# Mutating a minibinder against a bacterial cupin

The target is a bacterial cupin type-2 domain-containing protein.

Target sequence: MIRCVRLLTGADQQSHVQIGRLDLSPGRNDDLVSAAMASTRVTAEETATGGTLAWHTAPVRQLVVTLAGTLVFTTRDGEEFTLAPGDVLLAEDTAGSGHQWRLVDDDPWRRLYIVLADGAEVPFLAD

Starting binder: GDEAAEAEILRELQELQKDLARLRAENGPDPDSELSKRIEEKIASLKSKIAAAKSSSSGLKLLADMLEAKENSYNQLFFRNIQ

Predicted structure:
Amino acid sequence: MIRCVRLLTGADQQSHVQIGRLDLSPGRNDDLVSAAMASTRVTAEETATGGTLAWHTAPVRQLVVTLAGTLVFTTRDGEEFTLAPGDVLLAEDTAGSGHQWRLVDDDPWRRLYIVLADGAEVPFLAD
Amino acid sequence: GDEAAEAEILRELQELQKDLARLRAENGPDPDSELSKRIEEKIASLKSKIAAAKSSSSGLKLLADMLEAKENSYNQLFFRNIQ
């Protein structure tokens, strides 16, 4: 299972959280595989321990794949979730009141950003 | 009410988002560019309109939160592209 958190802007212009997973199905050799996700750019970033970012929106629709570090994210409505190594964030709150995050352990936050192509389908299943 | 003023502020925030999307499409935003200056002027204008509103309604608070999020997103993009 690959945990995926979906962060999206509702009609109320607030960010909202859906906890779930990527939809994986058996492939030819019994590996579990998702449908392909069309993407345009991948970047890597590292933020030193103690890092935070004040209220902001996602810059583009993207996946954020956490490789190291533990993050706490909060929305203006007070929803909260963590990202830990192996977790995927589907960041879709490109409008509205946004979210903030803080790094909560002694490891730096190491992650990949995967920018999704316009109209790309993401195989997300809400819990 | 401030319904008409809030609707206008919301419309202007949506235009600001379009301008930010255009800025993100450019490699290496220039703070002296006309697009960056227009974005900064829109942010200042929206701050003034929100400050001039007579109420502290939940609708006005939401608009202030949206503007804060956009300003921080703009500043984040700017700092990443300049040193």

All structures and binding outcomes here are computed predictions, not measurements.

## p.Ser73Thr

Problem. In the binder's third helix, Ser73 hydrogen-bonds to the backbone and side chain of target Thr57. Is p.Ser73Thr predicted to help or hurt?

Solution. It helps, and this mutant becomes the baseline for comparison. Threonine keeps both bonds and adds packing against target Pro59, probably through its extra methyl group. Binder Arg24 and Arg80 also gain packing.

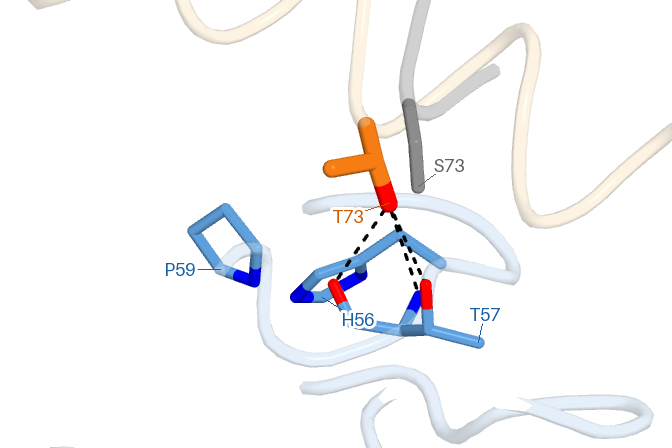
Mutation p.Ser73Thr (old side chain gray, new orange) beside target His56, Thr57 and Pro59 (blue). Here and below, any dashes link polar atoms that lie close in one sampled model; the text goes by what most predictions agree on, which may be fewer bonds.

## p.Gln17Arg

Problem. The binder's first-helix Gln17 hydrogen-bonds to target Pro59's backbone and rests against target Thr94. With p.Gln17Arg, is modelled binding tightened or loosened?

Solution. Loosened, by the look of it. Arginine lies against target Thr94 and Ala95 without the hydrogen bond. Its charge finds no partner on the target, which may matter in this setting.

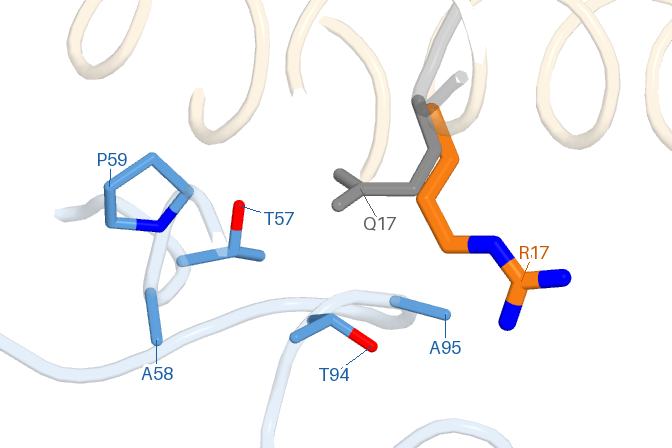
Mutation p.Gln17Arg near target Pro59, Thr94 and Ala95.

## p.Asn27Gln, p.Thr73His, p.Gln83Tyr

Problem. Binder Thr73 engages target Thr57 and Pro59. In the binder's loops, Asn27 grazes target Arg41 and Gln83 has no lasting contact. Is this triple mutant a predicted improvement?

Solution. No, it is a large step backward, with no reliable docking. A histidine ring may not fit where a small hydroxyl side chain served, but no mutation is isolated.

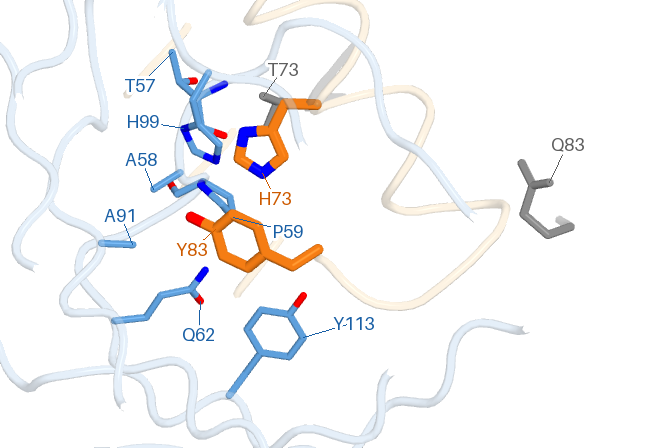
Mutations p.Gln83Tyr and p.Thr73His, overlaid on the earlier pose, with target Thr57, Pro59 and Tyr113.

## p.Arg80Gly

Problem. Arg80, in the binder's tail, forms a salt bridge with target Glu45. Is the p.Arg80Gly mutant expected to bind more tightly?

Solution. No, predicted binding is essentially unchanged, and the baseline stays. Glycine hardly reaches Glu45, so the bridge seems dispensable, as charge pairs on flexible ends often are.

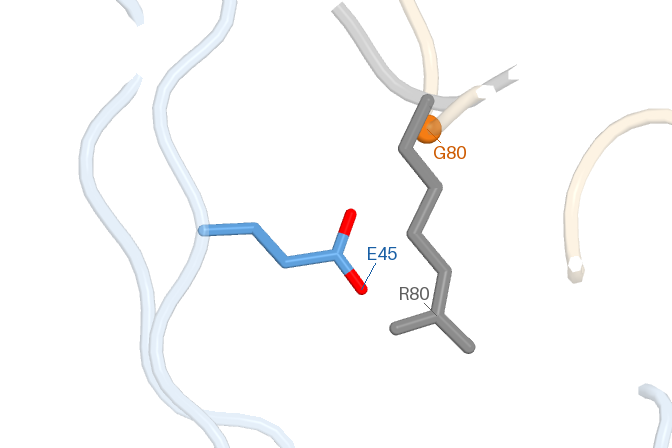
Mutation p.Arg80Gly beside target Glu45.

## p.Leu62His

Problem. The binder's third-helix Leu62 leans on target Gln13. Would p.Leu62His give a firmer predicted hold?

Solution. No, a far weaker one. Histidine contacts target Gln13 and Gln14 and hydrogen-bonds to target Asp12's backbone, while binder Gln17 gains a bond to target Thr94. These additions do not explain the loss; leucine's shape or hydrophobicity may matter more.

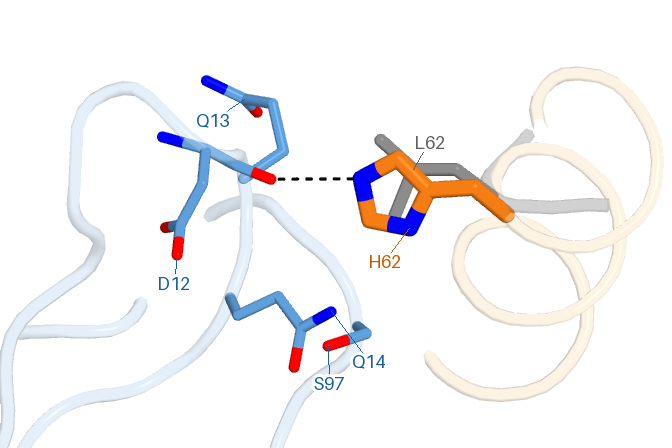
Mutation p.Leu62His beside target Asp12, Gln13 and Gln14.

## p.Glu26Thr, p.Leu62Met

Problem. Binder Glu26, in a loop, brushes target Arg41, and Leu62 meets target Gln13. Explain what these two mutations do to predicted binding.

Solution. They impair it severely, although methionine still meets Gln13 and Thr26's backbone hydrogen-bonds to Arg41. Removing a negative charge near arginine or substituting a more flexible chain for leucine could be responsible.

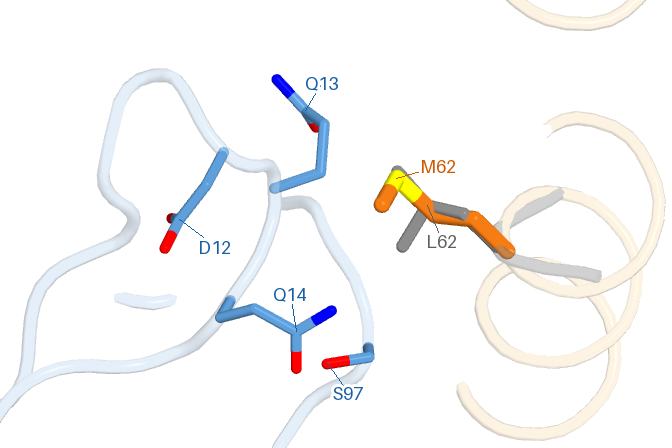
Mutation p.Leu62Met near target Gln13 and Gln14.

## p.Leu62Val

Problem. Valine is hydrophobic like binder Leu62, which contacts target Gln13, but shorter. Does p.Leu62Val help or hurt in the model?

Solution. It hurts. Valine only skims target Gln13 and Gln14, and a new bond from binder Gln17 to target Thr94 does not compensate. Hydrophobicity alone seems insufficient; leucine's reach and helix preference may both count.

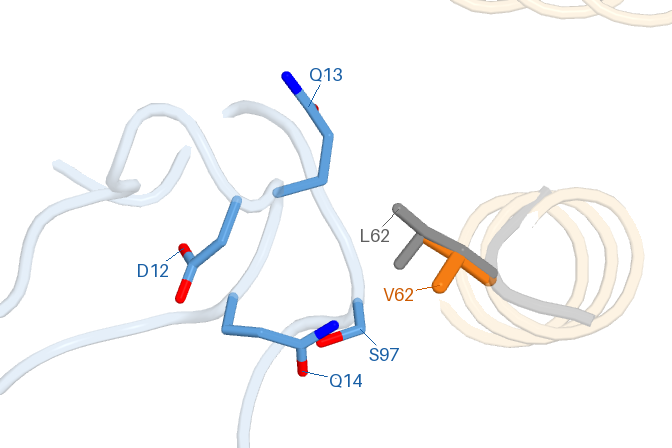
Mutation p.Leu62Val near target Gln13 and Gln14.

## p.Glu68Asp, p.Lys70His, p.Arg80Phe

Problem. On the binder's third helix, Glu68 pairs with target Arg76, and Lys70 hydrogen-bonds to target Thr57 and Thr94's backbone. Binder Arg80 pairs with target Glu45. Do these mutations tighten or loosen predicted binding?

Solution. They loosen it greatly. Aspartate keeps its salt bridge, phenylalanine merely rests on Glu45, and histidine trades both hydrogen bonds for packing on target Ala95. With Arg80 apparently dispensable, losing lysine's long hydrogen-bond donor is the leading suspect.

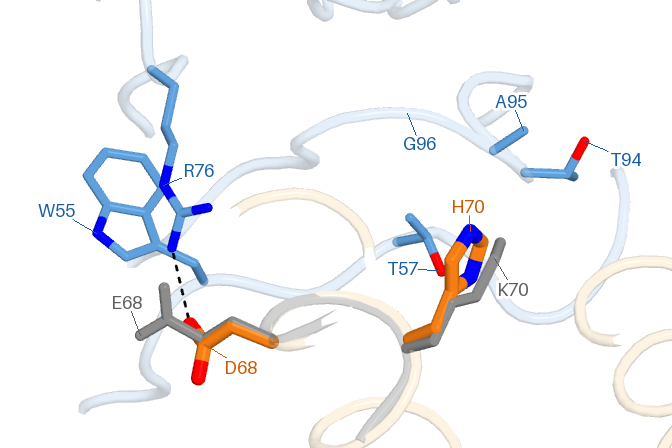
Mutations p.Lys70His and p.Glu68Asp with target Thr57, Arg76, Thr94 and Ala95.

## p.Ala69Gln, p.Lys70Phe, p.Arg80Lys

Problem. The binder's third-helix Ala69 sits against target His56, Lys70 bonds to target Thr57 and Thr94, and Arg80 pairs with target Glu45. Is this mutant a computed improvement?

Solution. No, it is a major step backward, and its placement is uncertain. Glutamine may crowd alanine's space, and phenylalanine cannot supply lysine's hydrogen bonds. Either could be to blame.

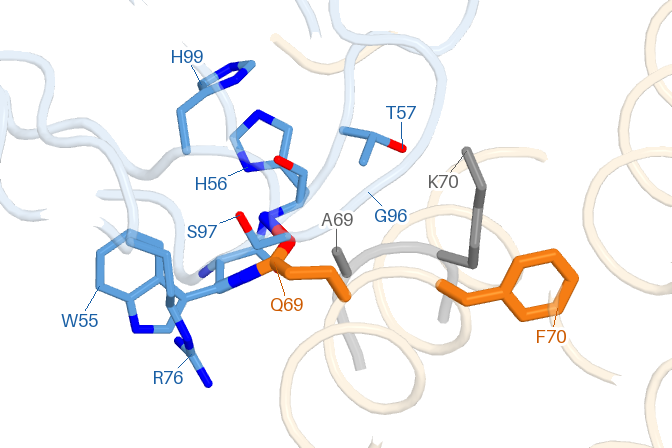
Mutations p.Ala69Gln and p.Lys70Phe with target His56, Thr57 and Ser97.

## p.Asn81Leu

Problem. Asn81, in the binder's tail, makes no consistent target contact. Is the p.Asn81Leu mutant predicted to bind more tightly?

Solution. No, more weakly. Leucine just reaches target Thr47, and binder Arg80 loses its packing against target Glu45. These small changes explain little, though an exposed hydrophobic group may be unfavorable.

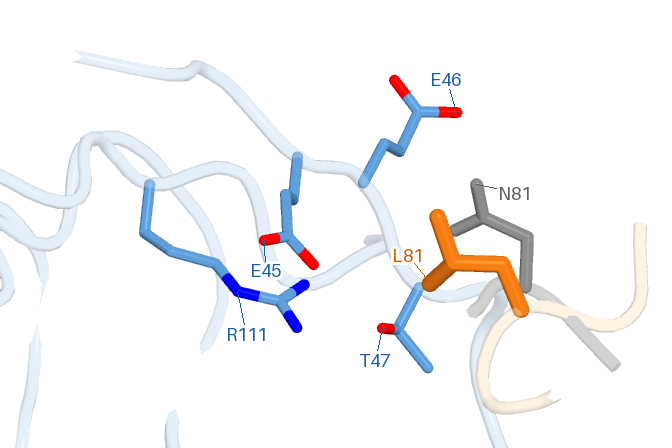
Mutation p.Asn81Leu near target Glu45 and Thr47.

## p.Glu26Thr, p.Asn27Tyr, p.Ala69Asn

Problem. Binder Glu26 and Asn27 lightly touch target Arg41, while Ala69 lies against target His56. Would these three mutations strengthen the modelled hold?

Solution. No, they weaken it sharply, leaving no trustworthy pose. Enlarging Ala69 again accompanies a large loss, suggesting limited room, but p.Glu26Thr also recurs, so the cause stays open.

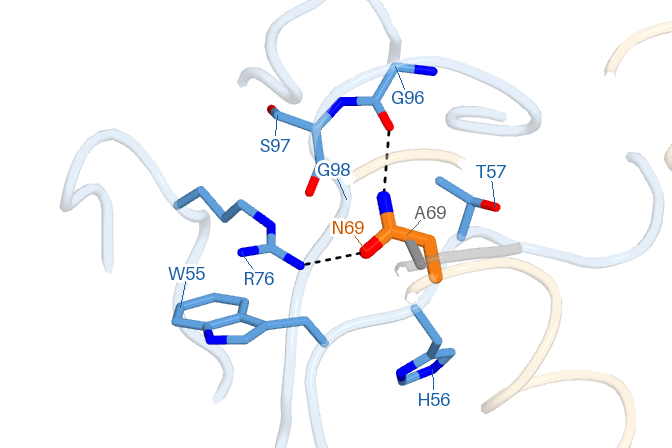
Mutation p.Ala69Asn with target Trp55, His56 and Ser97.

## p.Leu62Phe, p.Gln83Phe

Problem. Binder Leu62 contacts target Gln13, and the terminal Gln83 has no regular partner. Explain how two phenylalanines affect predicted binding.

Solution. They impair it greatly, and no dependable complex emerges. An aromatic ring may fit poorly at 62, consistent with the histidine mutant, though position 83 could contribute.

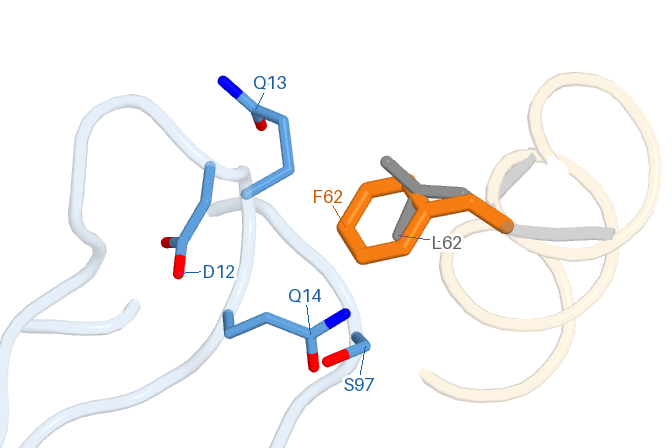
Mutation p.Leu62Phe, overlaid on the earlier pose, near target Gln13 and Gln14.

## p.Gln76Asn, p.Ile82Gln

Problem. The binder's third-helix Gln76 packs against target Leu53, while its tail residue Ile82 lacks a steady contact. Is this pair of mutations predicted to help or hurt?

Solution. It helps, and both enter the baseline. Asparagine still meets Leu53, and Gln82 remains free. Binder Arg24 gains target Val115 but loses a backbone bond to target Arg41, and Arg80 stops packing on target Glu45. A shorter amide or a more polar tail might help; the contacts do not decide.

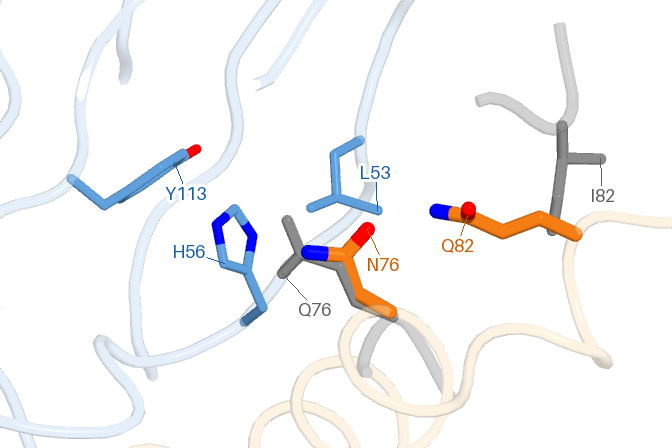
Mutations p.Gln76Asn and p.Ile82Gln with target Leu53, His56 and Tyr113.

## p.Gln17Asn, p.Ala21Asp, p.Met66Leu

Problem. Binder Gln17 engages target Pro59 and Thr94, and nearby Ala21 grazes target Pro59 and Val60. Third-helix Met66 lies on target Gln13 and Gly96. With these mutations, is computed binding tightened or loosened?

Solution. Greatly loosened, it seems. Leucine keeps methionine's contacts and adds target Ser97, but Asn17 only brushes target Ala95 and Asp21 loses touch. The binder shifts, and its Arg24 loses target Thr43, Gln62 and Val115. Placing a charge near hydrophobic Pro59 and Val60 is one possible cause.

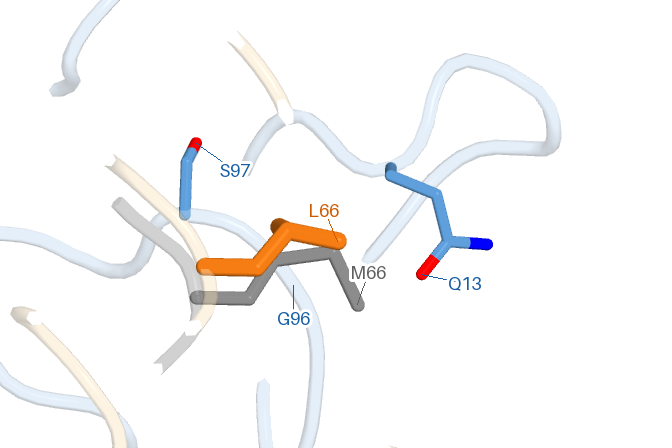
Mutation p.Met66Leu with target Gln13, Gly96 and Ser97.

## p.Gln14Glu, p.Gln17Arg

Problem. In the binder's first helix, Gln14 has no stable target contact, while Gln17 bonds to target Pro59's backbone and touches target Thr94. Is this mutant a predicted improvement?

Solution. Yes, and both mutations carry forward. Arg17 keeps only the Thr94 packing, Glu14 gains no target contact, and binder Arg24 loses target Gln62 and Val115. Glu14, one helical turn away, may balance arginine's charge, which could explain why p.Gln17Arg alone fared worse. However, the baseline has also changed since then.

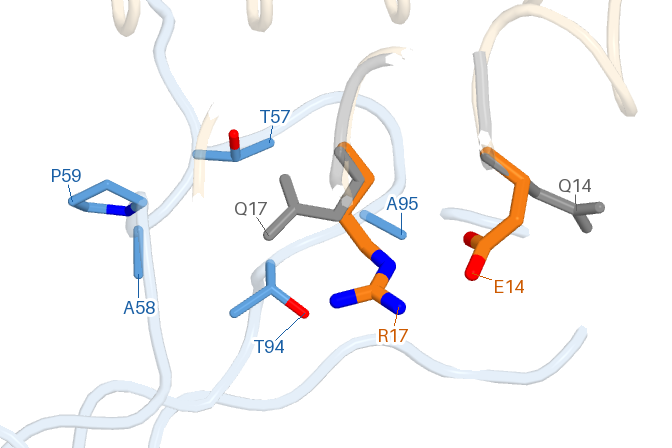
Mutations p.Gln17Arg and p.Gln14Glu near target Pro59, Thr94 and Ala95.

## p.Gly1Ser, p.Phe78Leu, p.Arg80Gly

Problem. The binder's terminal Gly1, third-helix Phe78 and tail Arg80 have no persistent target contacts in the current baseline. Is this triple mutant expected to bind more tightly?

Solution. Yes, and it becomes the baseline. None of the new residues engages the target, and binder Glu26 loses a backbone bond to target Arg41. The contacts leave the gain unexplained; an effect on the binder's own fold is possible.

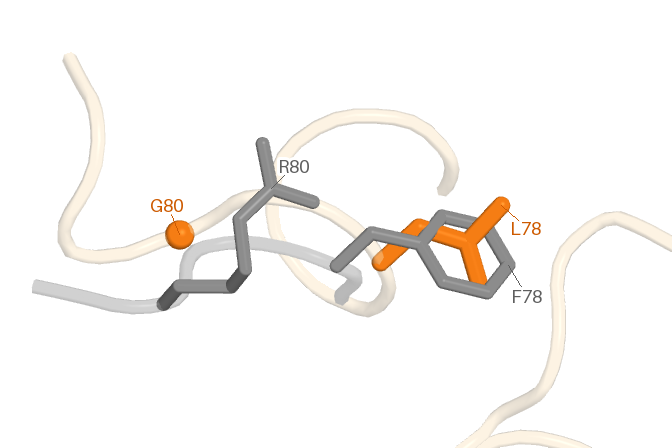
Mutations p.Arg80Gly and p.Phe78Leu, with the old binder overlaid on the new pose and no target residue close enough to draw.

## p.Arg24Ala, p.Glu71Thr

Problem. The binder's first-helix Arg24 hydrogen-bonds to target Thr43 and covers target Pro59 and Val60, but lies near the like-charged target Arg41. Third-helix Glu71 has no steady contact. Would this mutant hold more firmly in the model?

Solution. No, about as firmly, so the baseline stays. Arginine's contacts vanish, as does binder Lys70's bond to target Thr57. Meanwhile, binder Ala24 and Glu26 make backbone bonds to target Arg41, binder Gln83 makes one to target His56, and repulsion eases at target Arg41 and Arg76. Gains and losses may cancel.

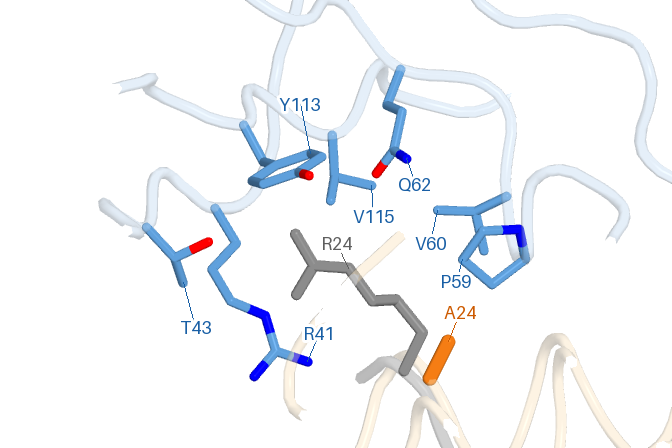
Mutation p.Arg24Ala with target Arg41, Thr43, Pro59 and Val60.

## p.Arg24Trp, p.Asn81Lys

Problem. Binder Arg24 contacts target Thr43, Pro59 and Val60, and Asn81 now grazes target Glu45. Explain what these mutations do to predicted binding.

Solution. They impair it, and neither is kept. Tryptophan spreads over target Arg41, Pro59, Val60 and Val115 and makes a backbone bond to Arg41, but lacks the Thr43 bond. Lys81 has no lasting contact. Since the alanine mutant tolerates losing that bond, tryptophan's bulk or the change at 81 seems a likelier cause.

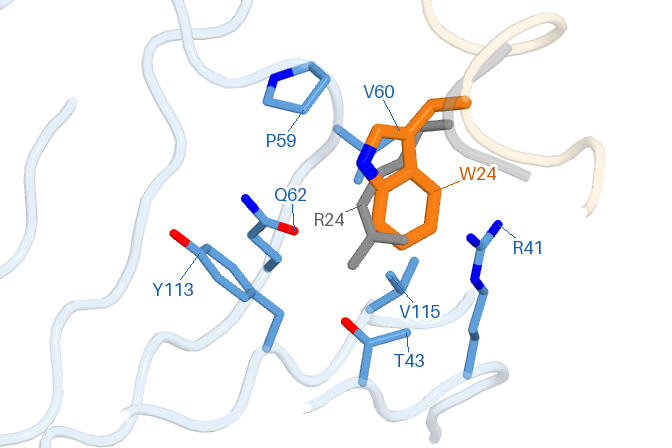
Mutation p.Arg24Trp with target Arg41, Pro59, Val60 and Val115.

## What the predictions favor

The best design carries p.Gly1Ser, p.Gln14Glu, p.Gln17Arg, p.Ser73Thr, p.Gln76Asn, p.Phe78Leu, p.Arg80Gly and p.Ile82Gln. It is predicted to bind far better than the starting binder, with a confidently modelled interface.

Final binder: SDEAAEAEILRELEELRKDLARLRAENGPDPDSELSKRIEEKIASLKSKIAAAKSSSSGLKLLADMLEAKENTYNNLLFGNQQ

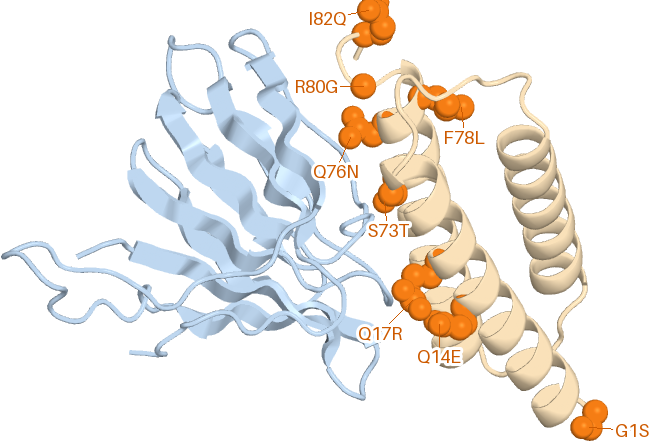
The final complex, with target pale blue, binder pale orange and side chains that differ from the start as orange spheres.

The binder's third helix carries most of the interface. The clearest predicted preferences are leucine at 62, against target Gln13, and threonine at 73, bonding to target Thr57 while packing on target Pro59. Combined mutants suggest keeping a small Ala69 against target His56 and a long donor, Lys70, reaching target Thr57 and Thr94.

The favored design also pairs acidic Asp65 and Glu68 with target Arg76, rests Met66 on target Gln13 and Gly96, and places the amides Asn72 and Asn76 at target Trp55 and Leu53. On its first helix, Arg17 is favored only alongside Glu14, and Arg24 appears replaceable. The salt bridge to target Glu45 seems unnecessary.

The predictions disfavor replacing binder Leu62 or Asn81 and, less certainly, enlarging Ala69 or putting rings at 24, 70 or 73. They appear to reward side chains that fit closely more than those that simply add contacts.